# DUF4304 domain-containing protein (unclassified Mesorhizobium): nanobody mutants

Target, DUF4304 domain-containing protein: MAENEHGRIIASQAKIVLKPAGFRRKGQSRIWIADRGFWLSVVEFQPSSWSKGTYLNVAVHWLWGSLPETITFDRFERIGQFVPFESPAQFLPAVDQMAKKVVEIDQVHRSMFPSVQATAKILVNEIAAGRLRRVGGLPRRGGGRFGW
Starting nanobody: QVQLVESGGGVVQTGDSLMLSCTVSGHISSNSLMGWFRQTPRKQREFVAAIHAKVDLEIYGNSVKGRFTVSRDNAKNMVYLRMNSLKPEDTAVYFCAVGKLFSLSNFRESDVDYWGQGTQVTVSS

Here is the predicted structure of the unmutated complex.
Amino acid sequence: MAENEHGRIIASQAKIVLKPAGFRRKGQSRIWIADRGFWLSVVEFQPSSWSKGTYLNVAVHWLWGSLPETITFDRFERIGQFVPFESPAQFLPAVDQMAKKVVEIDQVHRSMFPSVQATAKILVNEIAAGRLRRVGGLPRRGGGRFGW
Amino acid sequence: QVQLVESGGGVVQTGDSLMLSCTVSGHISSNSLMGWFRQTPRKQREFVAAIHAKVDLEIYGNSVKGRFTVSRDNAKNMVYLRMNSLKPEDTAVYFCAVGKLFSLSNFRESDVDYWGQGTQVTVSS
Repeated sequence: MAENEHGRIIASQAKIVLKPAGFRRKGQSRIWIADRGFWLSVVEFQPSSWSKGTYLNVAVHWLWGSLPETITFDRFERIGQFVPFESPAQFLPAVDQMAKKVVEIDQVHRSMFPSVQATAKILVNEIAAGRLRRVGGLPRRGGGRFGW
Repeated sequence: QVQLVESGGGVVQTGDSLMLSCTVSGHISSNSLMGWFRQTPRKQREFVAAIHAKVDLEIYGNSVKGRFTVSRDNAKNMVYLRMNSLKPEDTAVYFCAVGKLFSLSNFRESDVDYWGQGTQVTVSS
């Protein structure tokens, strides 16, 4: 089954920009994943049911929680506004820019999460500041595969 | 402790460019944004622009997008704000700010841990 035109542009531009940064496409979905050790860097080019185009969602999935095969968006943020598909000439550079923004954000997260211990401190501080809703929980002391 | 000292403010004319500088002293964590807010007598303190301490992730307020550029020089411990195409409504006290990264798309006053003393920018017609 062929993807539609704007879906093909998303897939091709994401591949050009994200693959060198260590991302791989999850099946034939609009989700790309990079393995960062105790967490996954996740990006989603989310469609709209109302119009052609895409949102850009970024997330972190922590690997220290319960182990369903399902990726959860434990630290989620929507980046920018919906980018409509109006033409290939308009859409191609817009998706390229979105993918380049993902690489920048991945670099931010890699800098923030250098170890389970450092990450736990950051998450505790975010909870104390009222900024994190505890999606995905905290790593457990002395417990599990990624205990600290 | 982090200390912030702004410089480069002054009086300019509509259409001019101006660059503000902020010297950042002390330890800045990898989870930090460095940037600029501004305040006028009629409005609450408004976010202007910020840059991540380690990565070239830049965030801009809607009123300055396309006209202002935030940058940093980590070797000199400096944060800059290049302001182009200045308008009278850009007249404000500009504050250097350092705070925590909680959002990849905005930097709120409540996220700020350290403020500079401010520098006046006045744009005359």

Structures and binding outcomes on this page are all computed rather than measured, so experiments could turn out differently.

## 1. D111T

The first mutant has a single replacement, D111T, in CDR3 of the binder. Both chains are numbered sequentially from their first residue. In the parent sequence, D111 forms a salt bridge with the target's R131, a loop residue.

Predicted annotation for the binder: D111T makes it bind the target much worse. The parent sequence stays as it is. The model finds no reliable placement for this mutant, so the surroundings of T111 cannot be read. A likely reason is charge: threonine is polar but neutral, and cannot pair with an arginine as aspartate does.

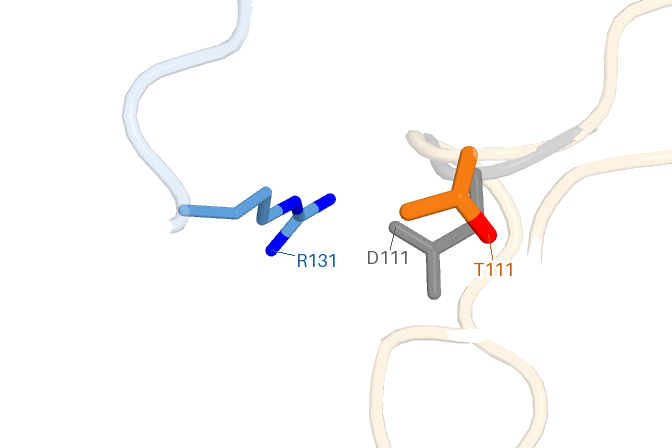
Close-up of D111T laid onto the parent pose, with the old side chain in gray, the new one in orange and the target's R131 in blue. These views use one predicted model apiece and draw its polar contacts as dashes; the description keeps to bonds found in a majority of the models.

## 2. L57G, L101W, L104R

Three binder leucines change at once. L57, in CDR2, rests against V108 on a target helix, and L101, in CDR3, covers M112 on the same helix. L104, also in CDR3, sits among the target's E77, I79 and I105, and its backbone hydrogen-bonds to E77.

The model suggests that L57G, L101W and L104R together leave affinity for the target far lower than before, and the parent sequence is kept. No trustworthy pose comes out, so there are no new contacts to describe. Part of the loss may come from R104, which would put a charge beside the nonpolar I79 and I105, but the three replacements cannot be separated.

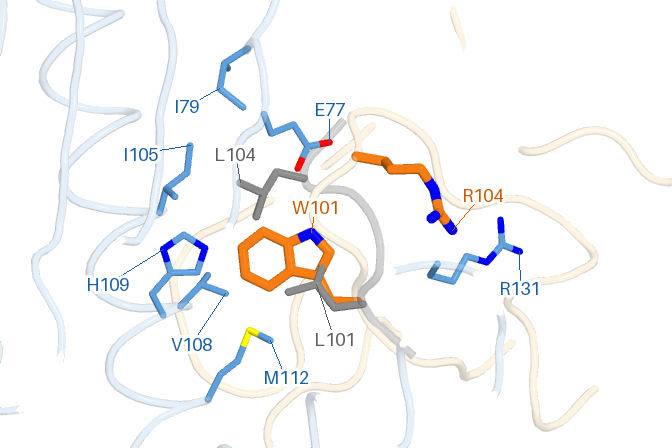
Close-up of L101W and L104R laid onto the parent pose, near the target's E77, I79, I105, V108 and M112.

## 3. V55T, L101P, E109P

V55, in CDR2, lies against the target's Q107 and V108. L101 covers M112, while E109, in CDR3, has no lasting contact with the target. This mutant replaces them with threonine, proline and proline.

Under V55T, L101P and E109P, the predicted interface with the target becomes neither stronger nor weaker, and the parent sequence does not change. T55 keeps both of its neighbors, P101 has only slight contact with R75 and M112, and P109 still touches nothing steadily. L104 loses its packing on E77 and I79, while L57 gains E104 and I105, and the backbone of E58 gains a hydrogen bond to K101. These gains may offset the losses.

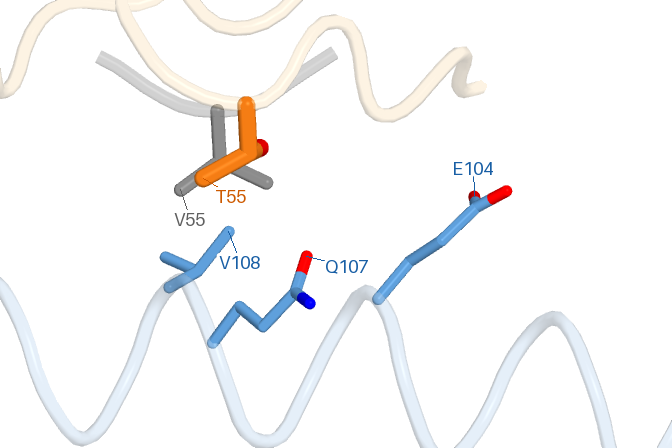
Close-up of V55T, with the target's E104, Q107 and V108.

## 4. S110H

S110 is a small CDR3 residue that makes only marginal contact with the target's R131. The replacement is S110H, made alone.

Predicted annotation for the binder: S110H makes it bind the target much worse, so serine stays in the parent sequence. The model does not settle on a pose, and any contacts of H110 remain unknown. Histidine is much larger than serine and can carry a positive charge, and either property could be unwelcome beside an arginine.

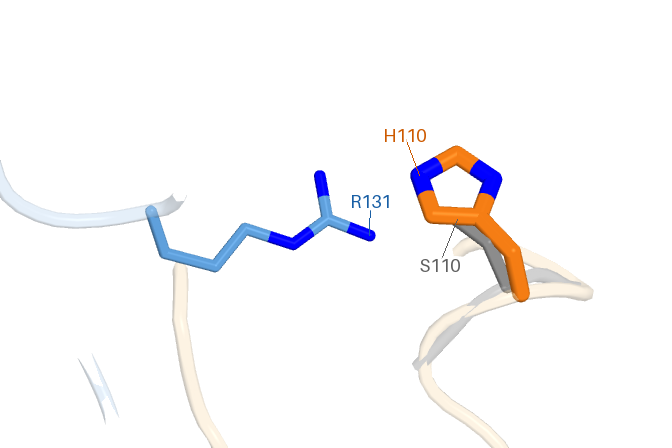
Close-up of S110H laid onto the parent pose, beside the target's R131.

## 5. S30D, D56G, F102Y

S30, in CDR1, has a side chain that hydrogen-bonds to the backbone of the target's S111. D56, in CDR2, just reaches E104. F102, in CDR3, packs against E126, A129 and R131. All three are replaced together.

The model suggests that S30D, D56G and F102Y leave affinity for the target higher than before, and all three enter the parent sequence. D30 keeps only a loose contact with S111, and G56 still just reaches E104. Y102 packs on I122 and E126, and its backbone hydrogen-bonds to R75. Elsewhere, H52 gains a hydrogen bond to S111, V55 and L57 both reach E104, and L104 loses I79. The new hydrogen bonds may account for the gain, though no single replacement can be credited.

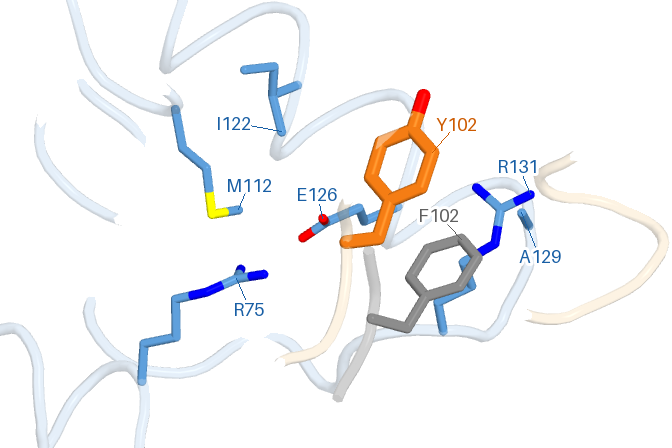
Close-up of F102Y, with the target's R75, I122, E126, A129 and R131.

## 6. V55Y

In the updated parent sequence, V55 packs against the target's E104, Q107 and V108. This mutant exchanges it for a tyrosine, V55Y.

Under V55Y, the predicted interface with the target becomes weaker, and valine is kept. Y55 still lies on Q107 and V108 but loses E104. Two neighbors suffer too: H52 loses its hydrogen bond to S111, and L57 no longer packs on E104. Tyrosine is much bulkier than valine, and probably disturbs the contacts around it.

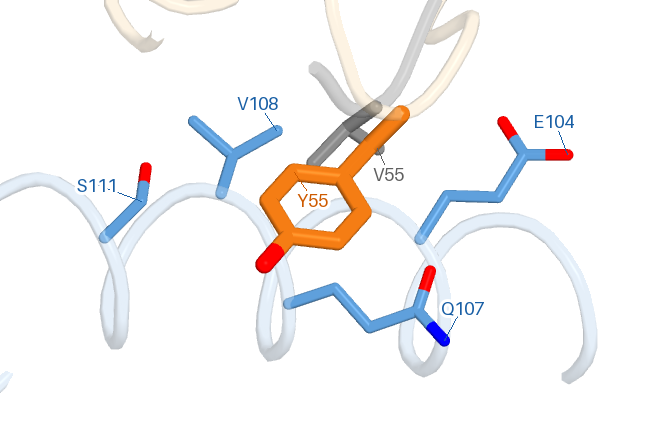
Close-up of V55Y, with the target's E104, Q107, V108 and S111.

## 7. D111E

This mutant returns to D111 and its salt bridge with the target's R131. The replacement, D111E, keeps the negative charge on a side chain that is one carbon longer.

Predicted annotation for the binder: D111E makes it bind the target no differently. The parent sequence keeps aspartate. E111 has only a light contact with R131 in the model, in place of the clear salt bridge. The retained charge may still favor R131, which would fit the contrast with the neutral threonine of D111T.

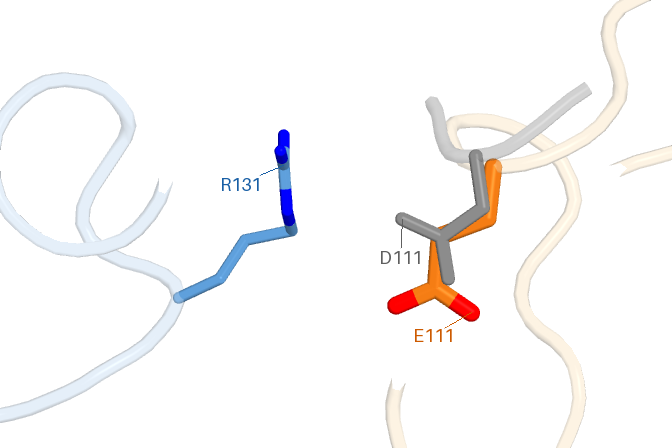
Close-up of D111E, with the target's R131.

## 8. E109V

E109 has no steady contact with the target. Here it alone is replaced, by valine.

The model suggests that E109V leaves affinity for the target higher than before, and V109 joins the parent sequence. V109 makes no steady contact either. Elsewhere the changes are mixed: L104 packs on I79 again, but H52 loses its hydrogen bond to S111 and Y102 loses I122. The contacts do not explain the gain.

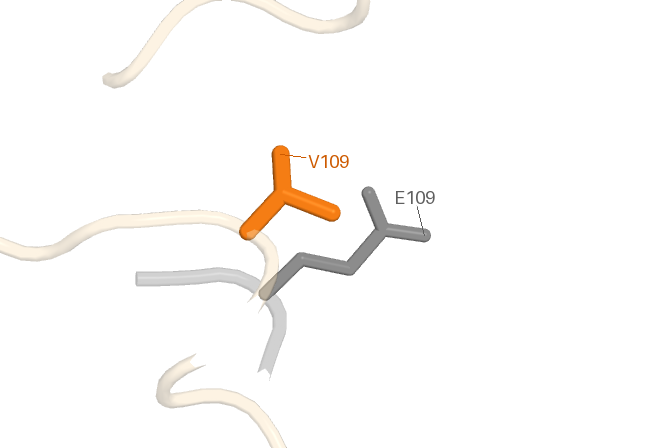
Close-up of E109V, where no target residue is close enough to be drawn.

## 9. V55S, S103D, R108L

V55 packs on the target's E104, Q107 and V108. S103, in CDR3, hydrogen-bonds to E77. R108, also in CDR3, packs on R131 even though both carry a positive charge. The replacements are V55S, S103D and R108L.

Under V55S, S103D and R108L, the predicted interface with the target becomes much weaker, and none of the three is kept. The model offers no dependable pose, so the new side chains cannot be placed. One plausible contributor is D103, whose negative charge would face that of E77, but no mutant tests it alone.

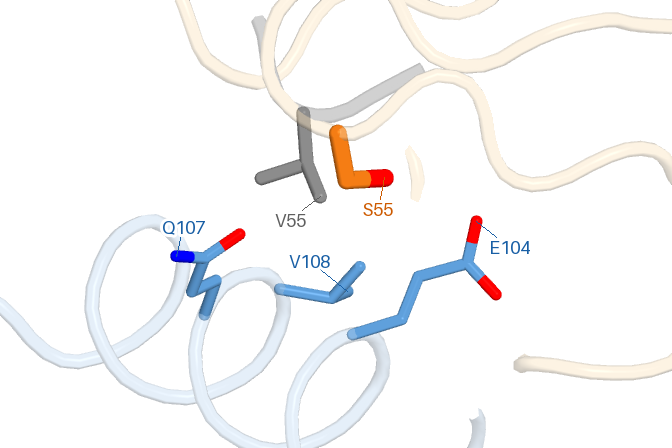
Close-up of V55S, with the target's E104, Q107 and V108.

## 10. H52G

H52, in CDR2, packs on the target's V108. H52G removes its whole side chain.

Predicted annotation for the binder: H52G makes it bind the target much worse. The parent sequence keeps histidine. No clear pose emerges for the mutant. Glycine has no side chain to cover V108, and the lost packing is a probable cause.

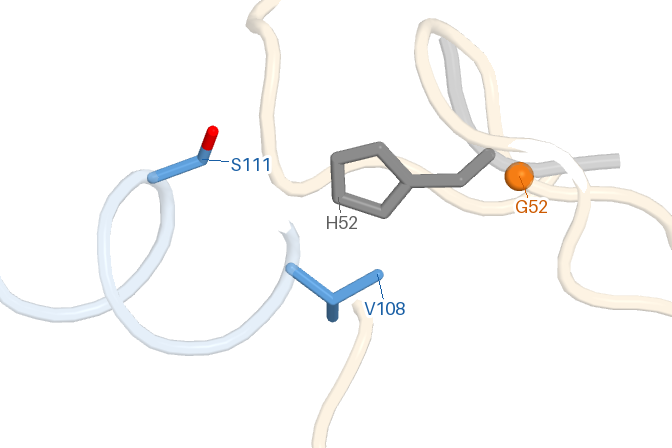
Close-up of H52G, with the target's V108 and S111.

## 11. V55I

V55 still packs on the target's E104, Q107 and V108. V55I swaps it for a slightly larger aliphatic residue.

The model suggests that V55I leaves affinity for the target higher than before, and I55 enters the parent sequence. It keeps all three contacts, while L101 gives up its packing on V108. Isoleucine adds a little nonpolar surface without the bulk of tyrosine, which may be why it suits this spot.

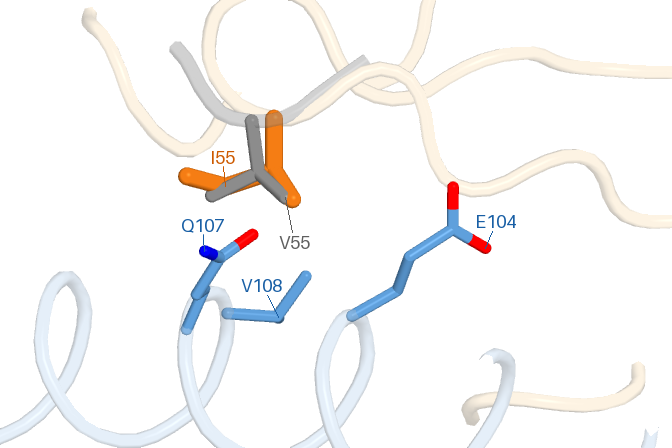
Close-up of V55I, with the target's E104, Q107 and V108.

## 12. S105F

S105 is a CDR3 serine that only grazes the target's E77. This mutant puts a phenylalanine there, S105F.

Under S105F, the predicted interface with the target becomes much weaker, and serine stays. The pose is too uncertain to show what F105 would touch. A large aromatic ring in place of a small polar side chain may simply not fit.

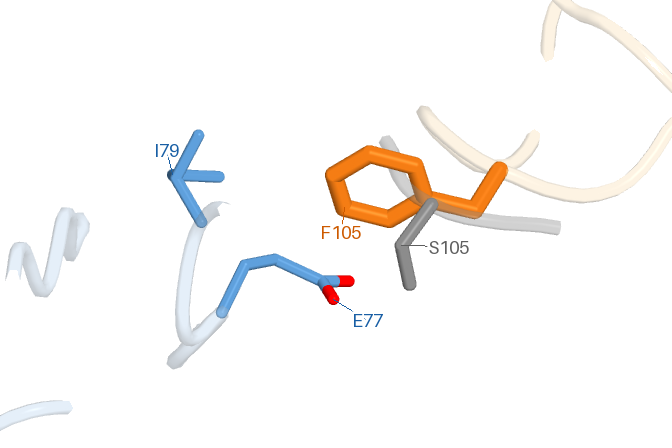
Close-up of S105F, with the target's E77 and I79.

## 13. L101R

L101 packs on the target's M112. L101R replaces this nonpolar side chain with a long, positively charged one.

Predicted annotation for the binder: L101R makes it bind the target much worse, and the parent sequence keeps leucine. The model cannot place the mutant with any confidence. The likely problem is a charge set against the nonpolar side chain of M112.

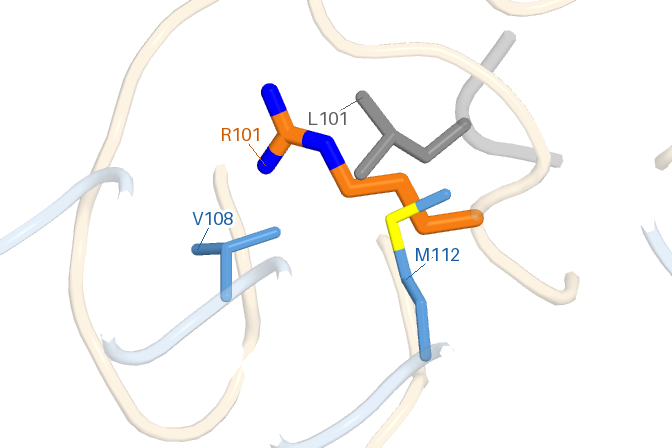
Close-up of L101R, with the target's V108 and M112.

## 14. N31Y, I55P, L104I

N31, in CDR1, hydrogen-bonds to both the backbone and the side chain of the target's S111 and packs on M112. I55 lies on E104, Q107 and V108. L104 packs on E77, I79 and I105, with its backbone hydrogen-bonded to E77. The replacements are N31Y, I55P and L104I.

The model suggests that N31Y, I55P and L104I together leave affinity for the target far lower than before. The parent sequence is unchanged. Y31 packs on M112 and I122 but has no hydrogen bond to S111. P55 loses E104. I104 keeps its backbone bond and trades I79 for V108. L57 also loses I105, and E58 its backbone bond to K101. The lost hydrogen bonds probably contribute, but the replacements cannot be ranked.

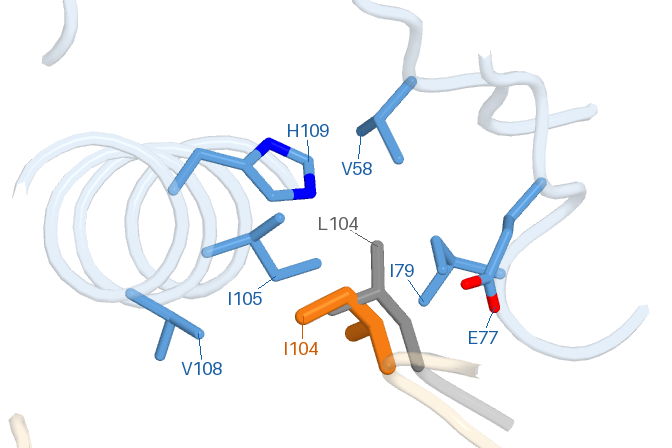
Close-up of L104I, with the target's E77, I79, I105 and V108.

## 15. Y102L, S103G, F107R

Y102 packs on the target's E126 and R131, and S103 hydrogen-bonds to E77. F107, in CDR3, has no steady contact. They become leucine, glycine and arginine.

Under Y102L, S103G and F107R, the predicted interface with the target becomes much weaker, and the parent sequence stands. No pose is reliable enough to show new contacts. G103 has no side chain to hydrogen-bond to E77, which may be part of the loss.

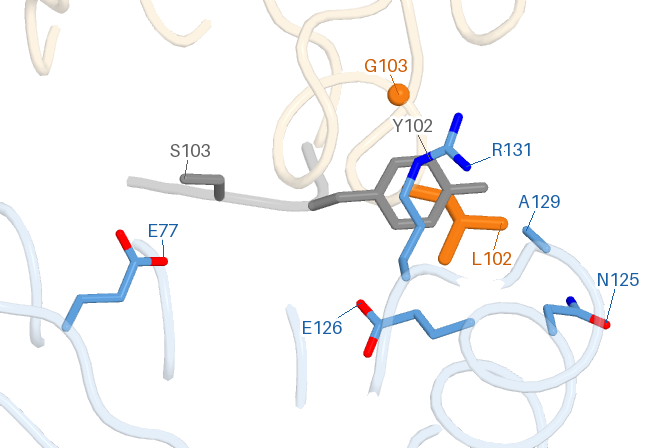
Close-up of Y102L and S103G laid onto the parent pose, with the target's E77, E126, A129 and R131.

## Best design

The best design is the parent sequence as it stands after V55I, carrying S30D, D56G, F102Y, E109V and V55I. It is predicted to bind much better than the starting nanobody, though its modelled interface is only moderately confident.

Best nanobody: QVQLVESGGGVVQTGDSLMLSCTVSGHISDNSLMGWFRQTPRKQREFVAAIHAKIGLEIYGNSVKGRFTVSRDNAKNMVYLRMNSLKPEDTAVYFCAVGKLYSLSNFRVSDVDYWGQGTQVTVSS

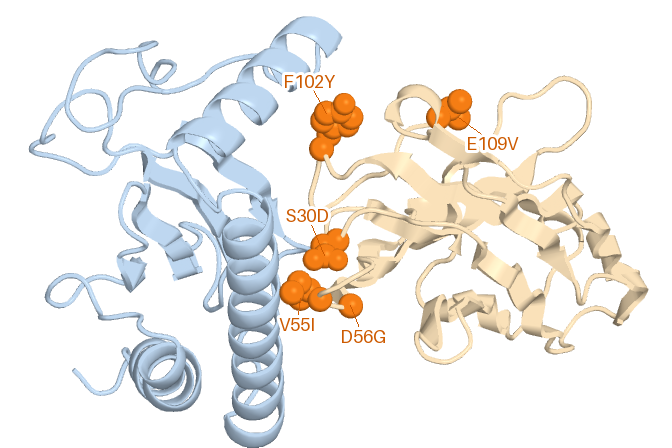
The whole complex, with the target in pale blue, the binder in pale orange and the side chains that differ from the start as orange spheres.

## What this target wants from a binder

The predictions favor a binder that lays CDR1 and CDR2 along the target helix from K101 to M112, while CDR3 reaches E77, I79, E126 and R131.

On the helix, position 55 favors a branched aliphatic side chain: isoleucine does better than valine, and tyrosine does worse. Threonine is tolerated in a combination, while serine and proline appear only in combinations that fail. H52 is worth keeping, since glycine alone is costly. L57 and N31 look useful for packing and for hydrogen bonds to S111, but they are changed only alongside other residues.

In CDR3, position 111 needs a negative charge for R131: glutamate holds up and threonine does not. Position 101 should avoid arginine. Its contact with M112 may not be essential, because proline is tolerated there in a combination. Positions 105 and 110 favor a small serine over phenylalanine and histidine respectively. Y102, S103 and L104 make contacts worth preserving, although the evidence for each comes from grouped replacements.

Position 109 is a reminder that a residue without steady contact can still matter: valine improves the prediction for reasons the contacts do not show.